# Substitutions in an antibody Fv modelled against YahA

The starting design was an antibody Fv with these heavy (HC) and light (LC) variable domains: VH: QVQLVQSGAEVKKPGASVKVSCKASGYTSTVNNVHWVRQAPGQGLEWMGRIIYRKGTAKYAPRLQDRVTMTRDTSTSTVYMELSSLRSEDTAVYYCAREIIMPFNRPEYWGQGTTVTVSS VL: DVVMTQSPLSLPVTLGQPASISCKSSQSLLDKNGHIYVNWFQQRPGQSPRRLIYELSKRASGVPDRFSGSGSGTDFTLKISRVEAEDVGVYYCMQESKGLATFGQGTRLEIK

Its target was YahA: MSKEIAVEILNQLGGNKFITMTGAKNFVWLENGGLIFKLPSNFACNGINLVKIELDPSDTYNVEFFKSRGTSLKSIASYTMIYCDQLQDIFTETTGLYTYL

Predicted structure:
């Protein structure tokens, strides 16, 4: 159940193409439904290197983008009530990374 | 600063359809949702549905889903709400509201309202 | 369907005094992640509605800090710490869940 939700989030982001385009790595699924992953250093805008996507009721997501550095974690952008067909758009607008060619 | 301008007032007979437009001007993100809300004379607000602007997918209030259709034209920054099989109780002011998806914030802009009168 | 019930329906208030508007939902709006998507809207006479409060307690941009929202599960409150003349209008709560939204019936705030 929880792993299946994380896999679906990755598919909605573009699956293997997303990984290839963004360098996303270190995927972790959340017990209450969600996906966390890292981005390579210096890839995304504003030092973003960690992304958290949580499934909320009503088939929406809460999405947060972080700059993680040592023991420091800074929230760079936070979105609520995001529909699944908006995930790629907010990822690209926030990180500057395209999810497909 | 986003402005939403709606189409003008309409008078319709029972059984007809009405299509209200809502055009955005000013700087805006392409990631946004548009809601339609109506208000019958002397009554409260009723949520009719929401369209995801970029994808054109919509979800409608169950009470109206058989009669309402929402569409958009991205080339003109315009959304449309069409209500069919009109009845006298559909007499109302119809509002569009555009919600801009931003980090930490969700600014919202409302159109001026469109009066639709359904004469019995 | 979620029903939102407001009280009072009419609220006469003296300028400078606090006001409190209640909204009750027909079912719990607390989600499994601890979030509540309850909003408050203001409609001044002759104007379009505007959002005051979103996500239970967050003030929308440009909304004065005299407006606050709170609540739990099924009981929600909009408070105005000191009513000003410009606050006259009708106030609506609204819930968002499962991609749908439902307004309360509205509370008319008047200066007495």
């Amino acid at each position: 159940m929880s792993k299946e939700i994380a896999v679906e989030i990755l598919n909605q982001l573009g699956g293997n193409k997303f990984i290839t385009m963004t360098g996303a790595k270190n995927f972790v699924w959340l017990e209450n439904g969600g996906l966390i992953f890292k981005l390579p250093s210096n890839f995304a805008c504003n030092g973003i290197n960690l992304v958290k996507i949580e499934l909320d009721p009503s088939d929406t997501y809460n999405v947060e983008f972080f700059k993680s550095r040592g023991t420091s974690l800074k929230s760079i952008a936070s979105y609520t009530m995001i529909y699944c067909d908006q995930l790629q758009d907010i990822f690209t607008e926030t990180t500057g990374l395209y999810t497909y060619l | 600063q986003v402005q939403l301008v709606q189409s003008g007032a309409e008078v319709k007979k029972p059984g007809a359809s009405v299509k209200v437009s809502c055009k955005a001007s000013g700087y805006t993100s392409t990631v946004n949702n548009v809601h339609w809300v109506r208000q019958a004379p002397g009554q409260g607000l009723e949520w009719m549905g929401r369209i995801i602007y970029r994808k054109g997918t919509a979800k409608y209030a169950p009470r109206l889903q058989d009669r309402v259709t929402m569409t958009r034209d991205t080339s003109t920054s315009t959304v449309y709400m069409e209500l069919s099989s009109l009845r006298s109780e559909d007499t109302a002011v119809y509002y569009c509201a555009r919600e801009i998806i931003m980090p930490f914030n969700r600014p919202e802009y409302w159109g001026q309202g469109t009066t639709v009168t359904v004469s019995s | 369907d979620v029903v939102m019930t407001q009280s009072p329906l009419s609220l006469p208030v003296t300028l400078g005094q606090p006001a409190s508007i209640s909204c009750k939902s027909s079912q719990s709006l607390l989600d499994k992640n601890g979030h509540i998507y309850v909003n408050w809207f203001q409609q001044r006479p002759g104007q379009s509605p505007r959002r005051l409060i979103y996500e239970l307690s967050k003030r929308a941009s440009g909304v004065p800090d005299r407006f606050s929202g709170s609540g739990s599960g099924t009981d929600f409150t909009l408070k105005i710490s000191r009513v000003e003349a410009e606050d006259v209008g009708v106030y609506y709560c609204m819930q968002e869940s499962k991609g749908l939204a439902t307004f309360g019936q509205g509370t008319r705030l008047e200066i007495k």

Structures and outcomes alike were predicted by computation, not measured. Numbering is sequential along each chain, and residues without an HC or LC prefix belong to the target.

The third HC loop lay along the target strand from I76 to Y79, while the first two reached Y83, D85 and the helix bearing Q86, D89 and E93. The LC covered D56, the P57–S58 loop, T80 and M81. Each mutant was built from and compared with the best design so far, the incumbent.

## HC N33L and HC R50L

HC N33 hydrogen-bonded to Q86, and HC R50 lay against Y83 and hydrogen-bonded to it. If both became leucine, the Fv was predicted to bind worse, so the starting design stayed.

HC L33 rested on Y83, which HC L50 only grazed. Leucine side chains cannot hydrogen-bond, and the new packing probably failed to repay the lost polar contacts.

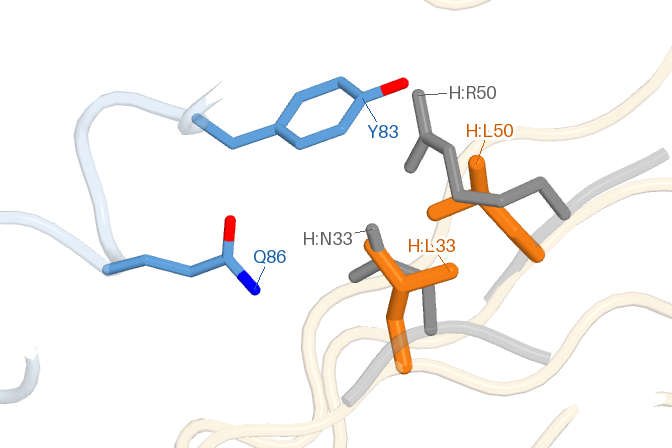
HC N33L and HC R50L near Y83 and Q86, with old side chains gray, new ones orange and target residues blue. Here and below, any dashes link polar atoms that lie close in one sampled model; only those that persist from model to model count as bonds in the text.

## HC F104E and LC K98Q

HC F104 covered I76, A77 and S78 and paired with the S78 backbone, while LC K98 touched S58. Following these substitutions, predicted binding was weaker, and neither was kept.

HC E104 preserved the backbone pairing but left I76 and A77, and LC Q98 formed a backbone hydrogen bond with S58. A carboxylate likely suited this nonpolar patch poorly, although its effect was not isolated.

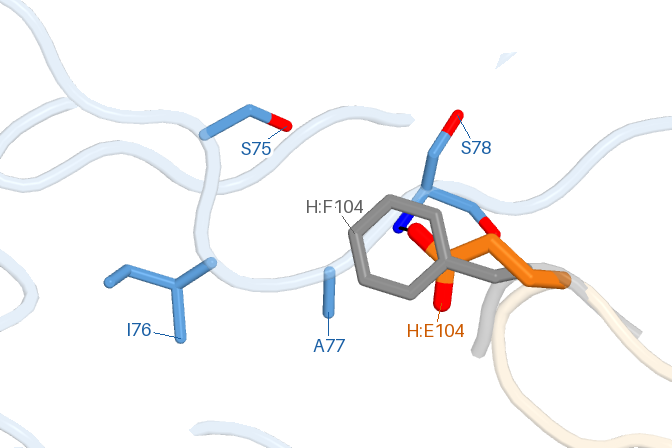
HC F104E beside target residues S75 to S78.

## HC M102G and LC D31H

HC M102 brushed S78 and Y79. LC D31 sat against P57, close to the likewise negative D56. For this pair, the prediction was looser binding, and the incumbent stood.

LC H31 contacted D56, P57 and S58, but HC F104 lost I76 and A77. Glycine may have loosened the third HC loop, or histidine may have fitted poorly.

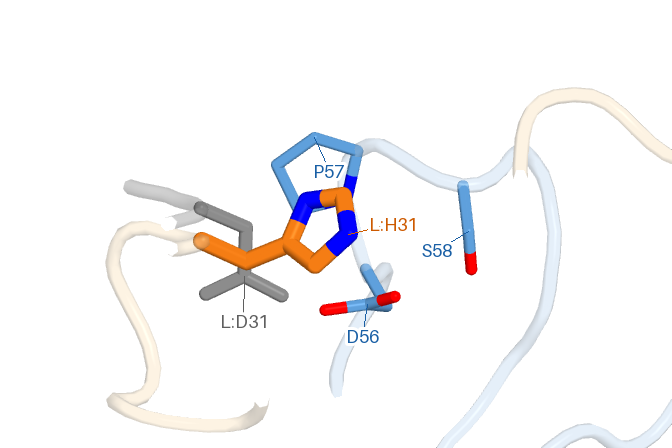
LC D31H beside D56, P57 and S58.

## HC P107I and LC D31L

HC P107 had no lasting target contact, and LC D31 still lay on P57 near D56. Evaluating the mutant suggested better binding, and it became the incumbent.

LC L31 packed against P57 and S58, whereas HC I107 made no stable contact. Relief of charge repulsion was a plausible cause, but an indirect effect of replacing the proline could not be excluded.

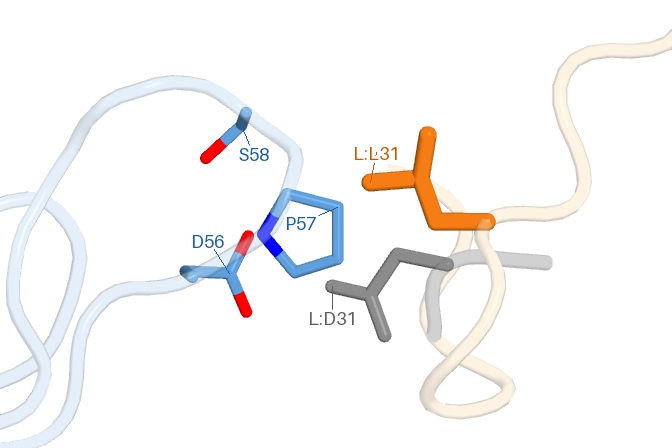
LC D31L beside D56, P57 and S58.

## HC I52T and HC M102P

HC I52 rested on Y83 and Q86, and HC M102 skimmed S78 and Y79. Carrying both substitutions, the Fv was expected to bind about as well as the incumbent, which was retained.

HC T52 kept Y83 and hydrogen-bonded to D85, while HC P102 hardly reached Y79. The new polar contact may have offset the lost packing on Q86.

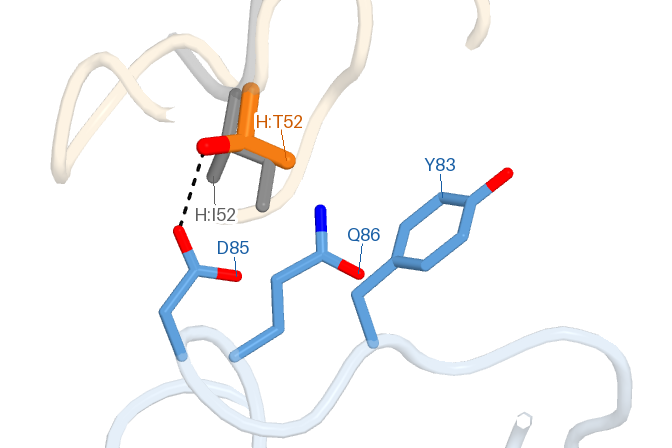
HC I52T with Y83, D85 and Q86.

## HC R50M and LC Y37T

HC R50 leaned on Y83. LC Y37 hydrogen-bonded to D56 and contacted D56, S58 and M81. If both were replaced, the Fv was predicted to bind about equally well, so the incumbent remained.

HC M50 still met Y83, but LC T37 kept only M81. Added packing of HC F104 on S75 and LC E55 on T80 may have compensated.

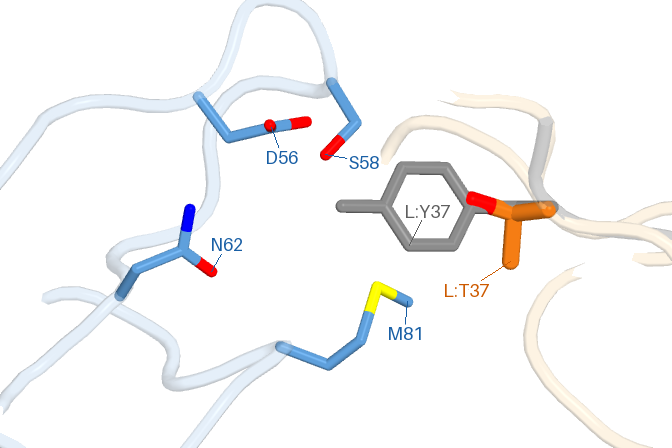
LC Y37T with D56, S58, N62 and M81.

## HC N33E

HC N33 formed a hydrogen bond with Q86. Following its replacement by glutamate, the Fv was modelled to bind more weakly, and the substitution was dropped.

HC E33 made only glancing contact with Y83 and Q86. Like leucine earlier, it lost the hydrogen bond, suggesting that a short, neutral amide best matched Q86.

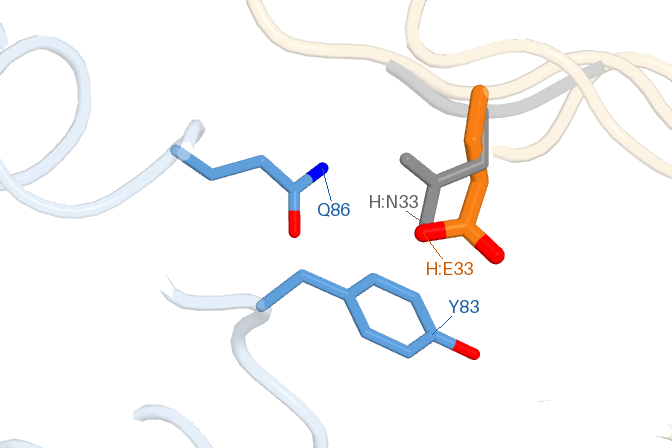
HC N33E near Y83 and Q86.

## LC L31N

LC L31 lay against P57 and S58. With asparagine there, the prediction was tighter binding, and this mutant became the incumbent.

LC N31 kept P57. Nearby, LC Y37 gained a hydrogen bond to N62 and LC E55 packed against T80, while LC N33 and LC H35 lost their bonds to D56. A compact, uncharged polar residue may have avoided repulsion while letting its neighbours settle, though these mixed changes gave no clear explanation.

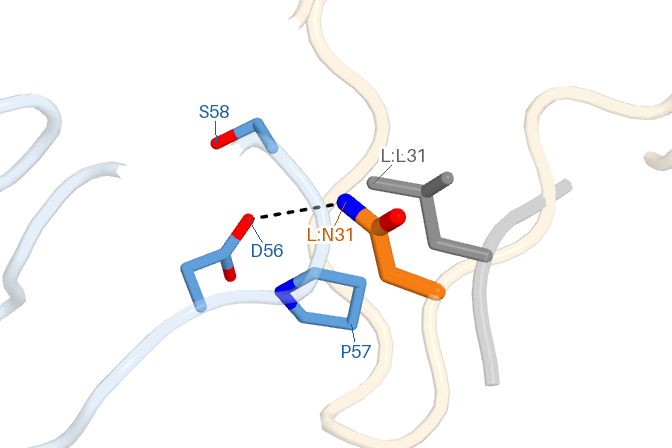
LC L31N beside D56, P57 and S58.

## HC R54S and LC H35Q

HC R54 packed against D89 in a salt bridge, and LC H35 lightly touched D56, N62 and T80. Modelling this pair suggested poorer binding, and it was set aside.

HC S54 hydrogen-bonded to D89, and LC Q35 to N62. These bonds may not have made up for the salt bridge, although losing the histidine could also have mattered.

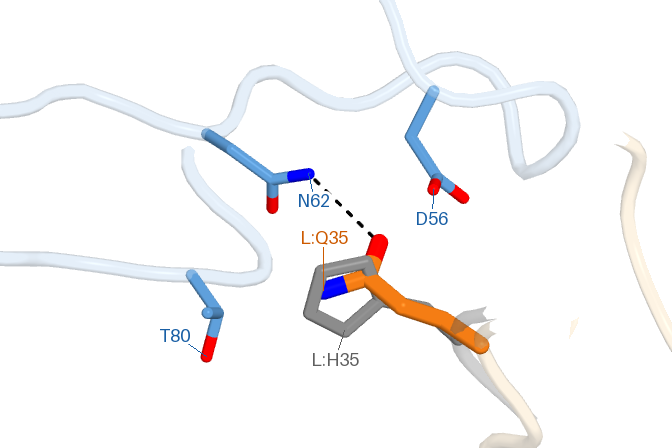
LC H35Q among D56, N62 and T80.

## LC H35S

LC H35 had only marginal contact with D56, N62 and T80. Carrying serine instead, the Fv was predicted to be a weaker binder than the incumbent, so histidine stayed.

LC S35 hydrogen-bonded to D56, but LC Y37 lost its bond to N62. Both replacements at this position added a hydrogen bond in a poorer mutant, hinting that the ring's shape was more useful.

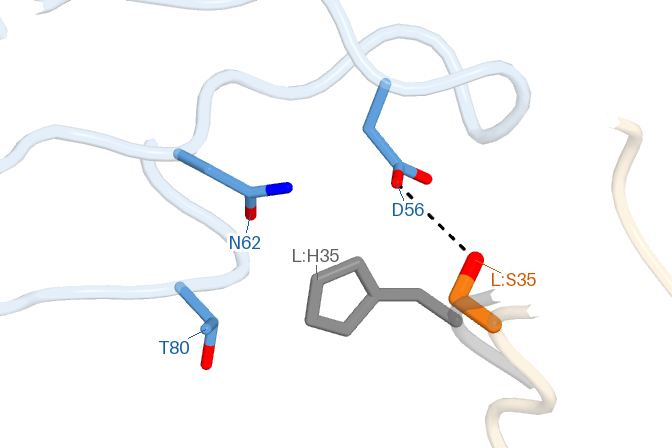
LC H35S among D56, N62 and T80.

## HC K55H and HC R106L

HC K55 rested on D85, and HC R106 hydrogen-bonded to the backbone of T80 and M81. If both substitutions were made, the Fv was predicted to bind far worse, and neither was carried forward.

HC H55 added hydrogen bonds to D89 and the D85 backbone, but HC L106 had no lasting contact, and HC I101 lost I82. Removal of the arginine anchor was the likelier cause, though it was not tested alone.

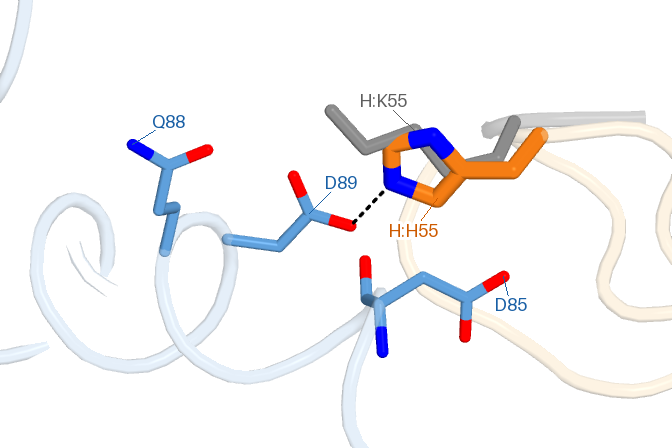
HC K55H near D85, Q88 and D89.

## HC F104S and HC R106L

HC F104 spanned S75 to S78, while HC R106 held the T80 and M81 backbone. Following the double substitution, computed binding was much weaker, and the incumbent stood.

HC S104 retained only the backbone pairing with S78, and HC L106 was again disengaged. The large drops in both HC R106L mutants pointed to the arginine, with lost aromatic packing possibly contributing here.

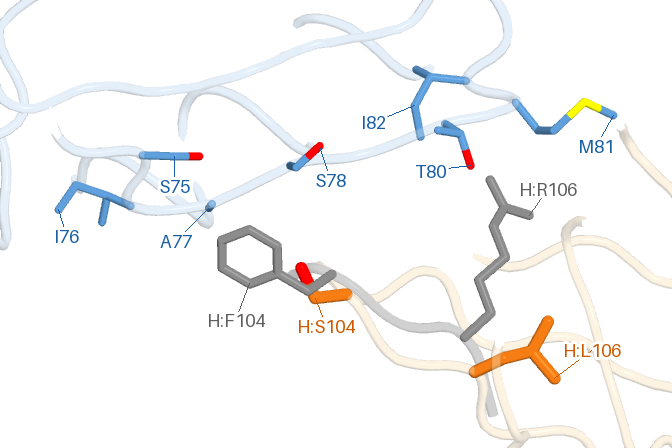
HC F104S and HC R106L along S75 to S78 and T80 to I82.

## HC T30R and LC S97N

HC T30 grazed E93, and LC S97 scarcely reached S58. Evaluating these substitutions suggested better binding, and the mutant became the incumbent.

HC R30 remained at the fringe of E93, as did LC N97 at P57 and S58, so the contacts did not explain the gain. Longer-range attraction between arginine and the acidic helix was one possibility.

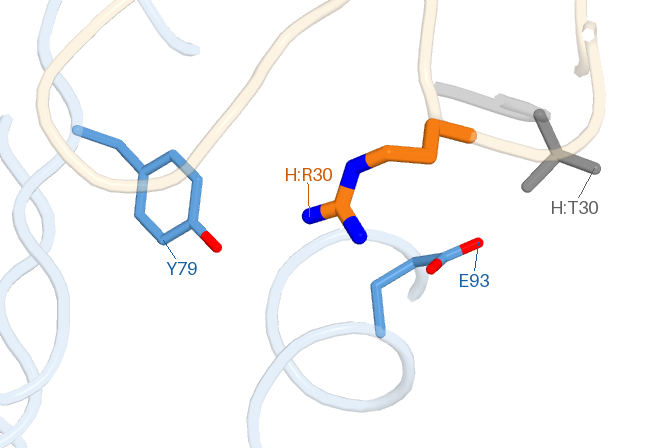
HC T30R near Y79 and E93.

## HC I52V and LC N31Y

HC I52 contacted Y83 and Q86, and LC N31 touched P57. Carrying valine and tyrosine at these positions, the Fv was expected to be a weaker binder, and the incumbent was kept.

HC V52 lost Y83. LC Y31 covered P57 and S58, but LC K98 lost a salt bridge with D59. Either reduced HC packing or added LC bulk could have been responsible.

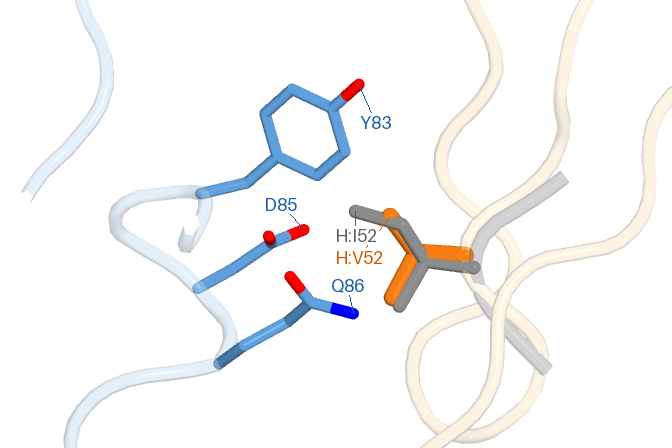
HC I52V with Y83, D85 and Q86.

## HC I101F and LC Y37F

HC I101 lay against Y79 and I82. LC Y37 touched S58, T80 and M81 and hydrogen-bonded to N62. For phenylalanine at both positions, the prediction was looser binding, and neither was adopted.

HC F101 kept the same partners. LC F37, lacking the hydroxyl, lost N62, and HC R106 lost its bond to the M81 backbone. The missing hydrogen bonds probably mattered, but the substitutions' effects could not be separated.

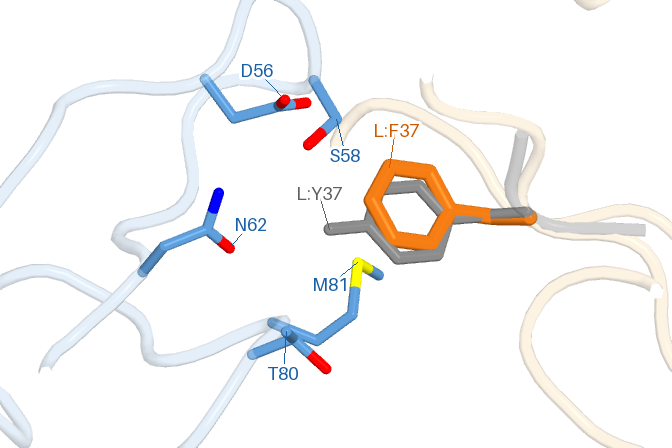
LC Y37F with D56, S58, N62, T80 and M81.

## The resulting design and the target's preferences

The best design carried HC T30R, HC P107I, LC D31N and LC S97N. It had a confidently modelled interface and was predicted to bind far better than the start.

Its sequence was: VH: QVQLVQSGAEVKKPGASVKVSCKASGYTSRVNNVHWVRQAPGQGLEWMGRIIYRKGTAKYAPRLQDRVTMTRDTSTSTVYMELSSLRSEDTAVYYCAREIIMPFNRIEYWGQGTTVTVSS VL: DVVMTQSPLSLPVTLGQPASISCKSSQSLLNKNGHIYVNWFQQRPGQSPRRLIYELSKRASGVPDRFSGSGSGTDFTLKISRVEAEDVGVYYCMQENKGLATFGQGTRLEIK

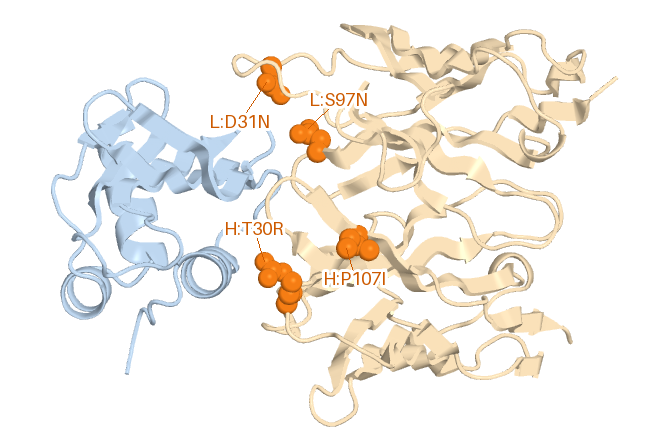
The whole final complex, with the target pale blue, the binder pale orange and side chains that differ from the start as orange spheres.

The predictions favored a third HC loop anchored along the target strand, with an aromatic ring at HC 104 over S75 to S78, nonpolar packing from HC I101 and HC P103 around Y79, and arginine at HC 106 bonding to the T80 and M81 backbone. Near the acidic helix, they favored a short amide at HC 33 for Q86 and, less certainly, positive charge at HC 54 for D89. Around Y83, HC M50 and HC T52 preserved packing and were tolerated in paired substitutions.

On the LC, the models preferred a compact, neutral residue at position 31, ideally asparagine, and histidine at position 35. Tyrosine at LC 37 was retained, although threonine was tolerated in one pair. The predictions argued against acidic residues at HC 33 and probably HC 104 and LC 31, and most strongly against combinations that removed the HC R106 anchor.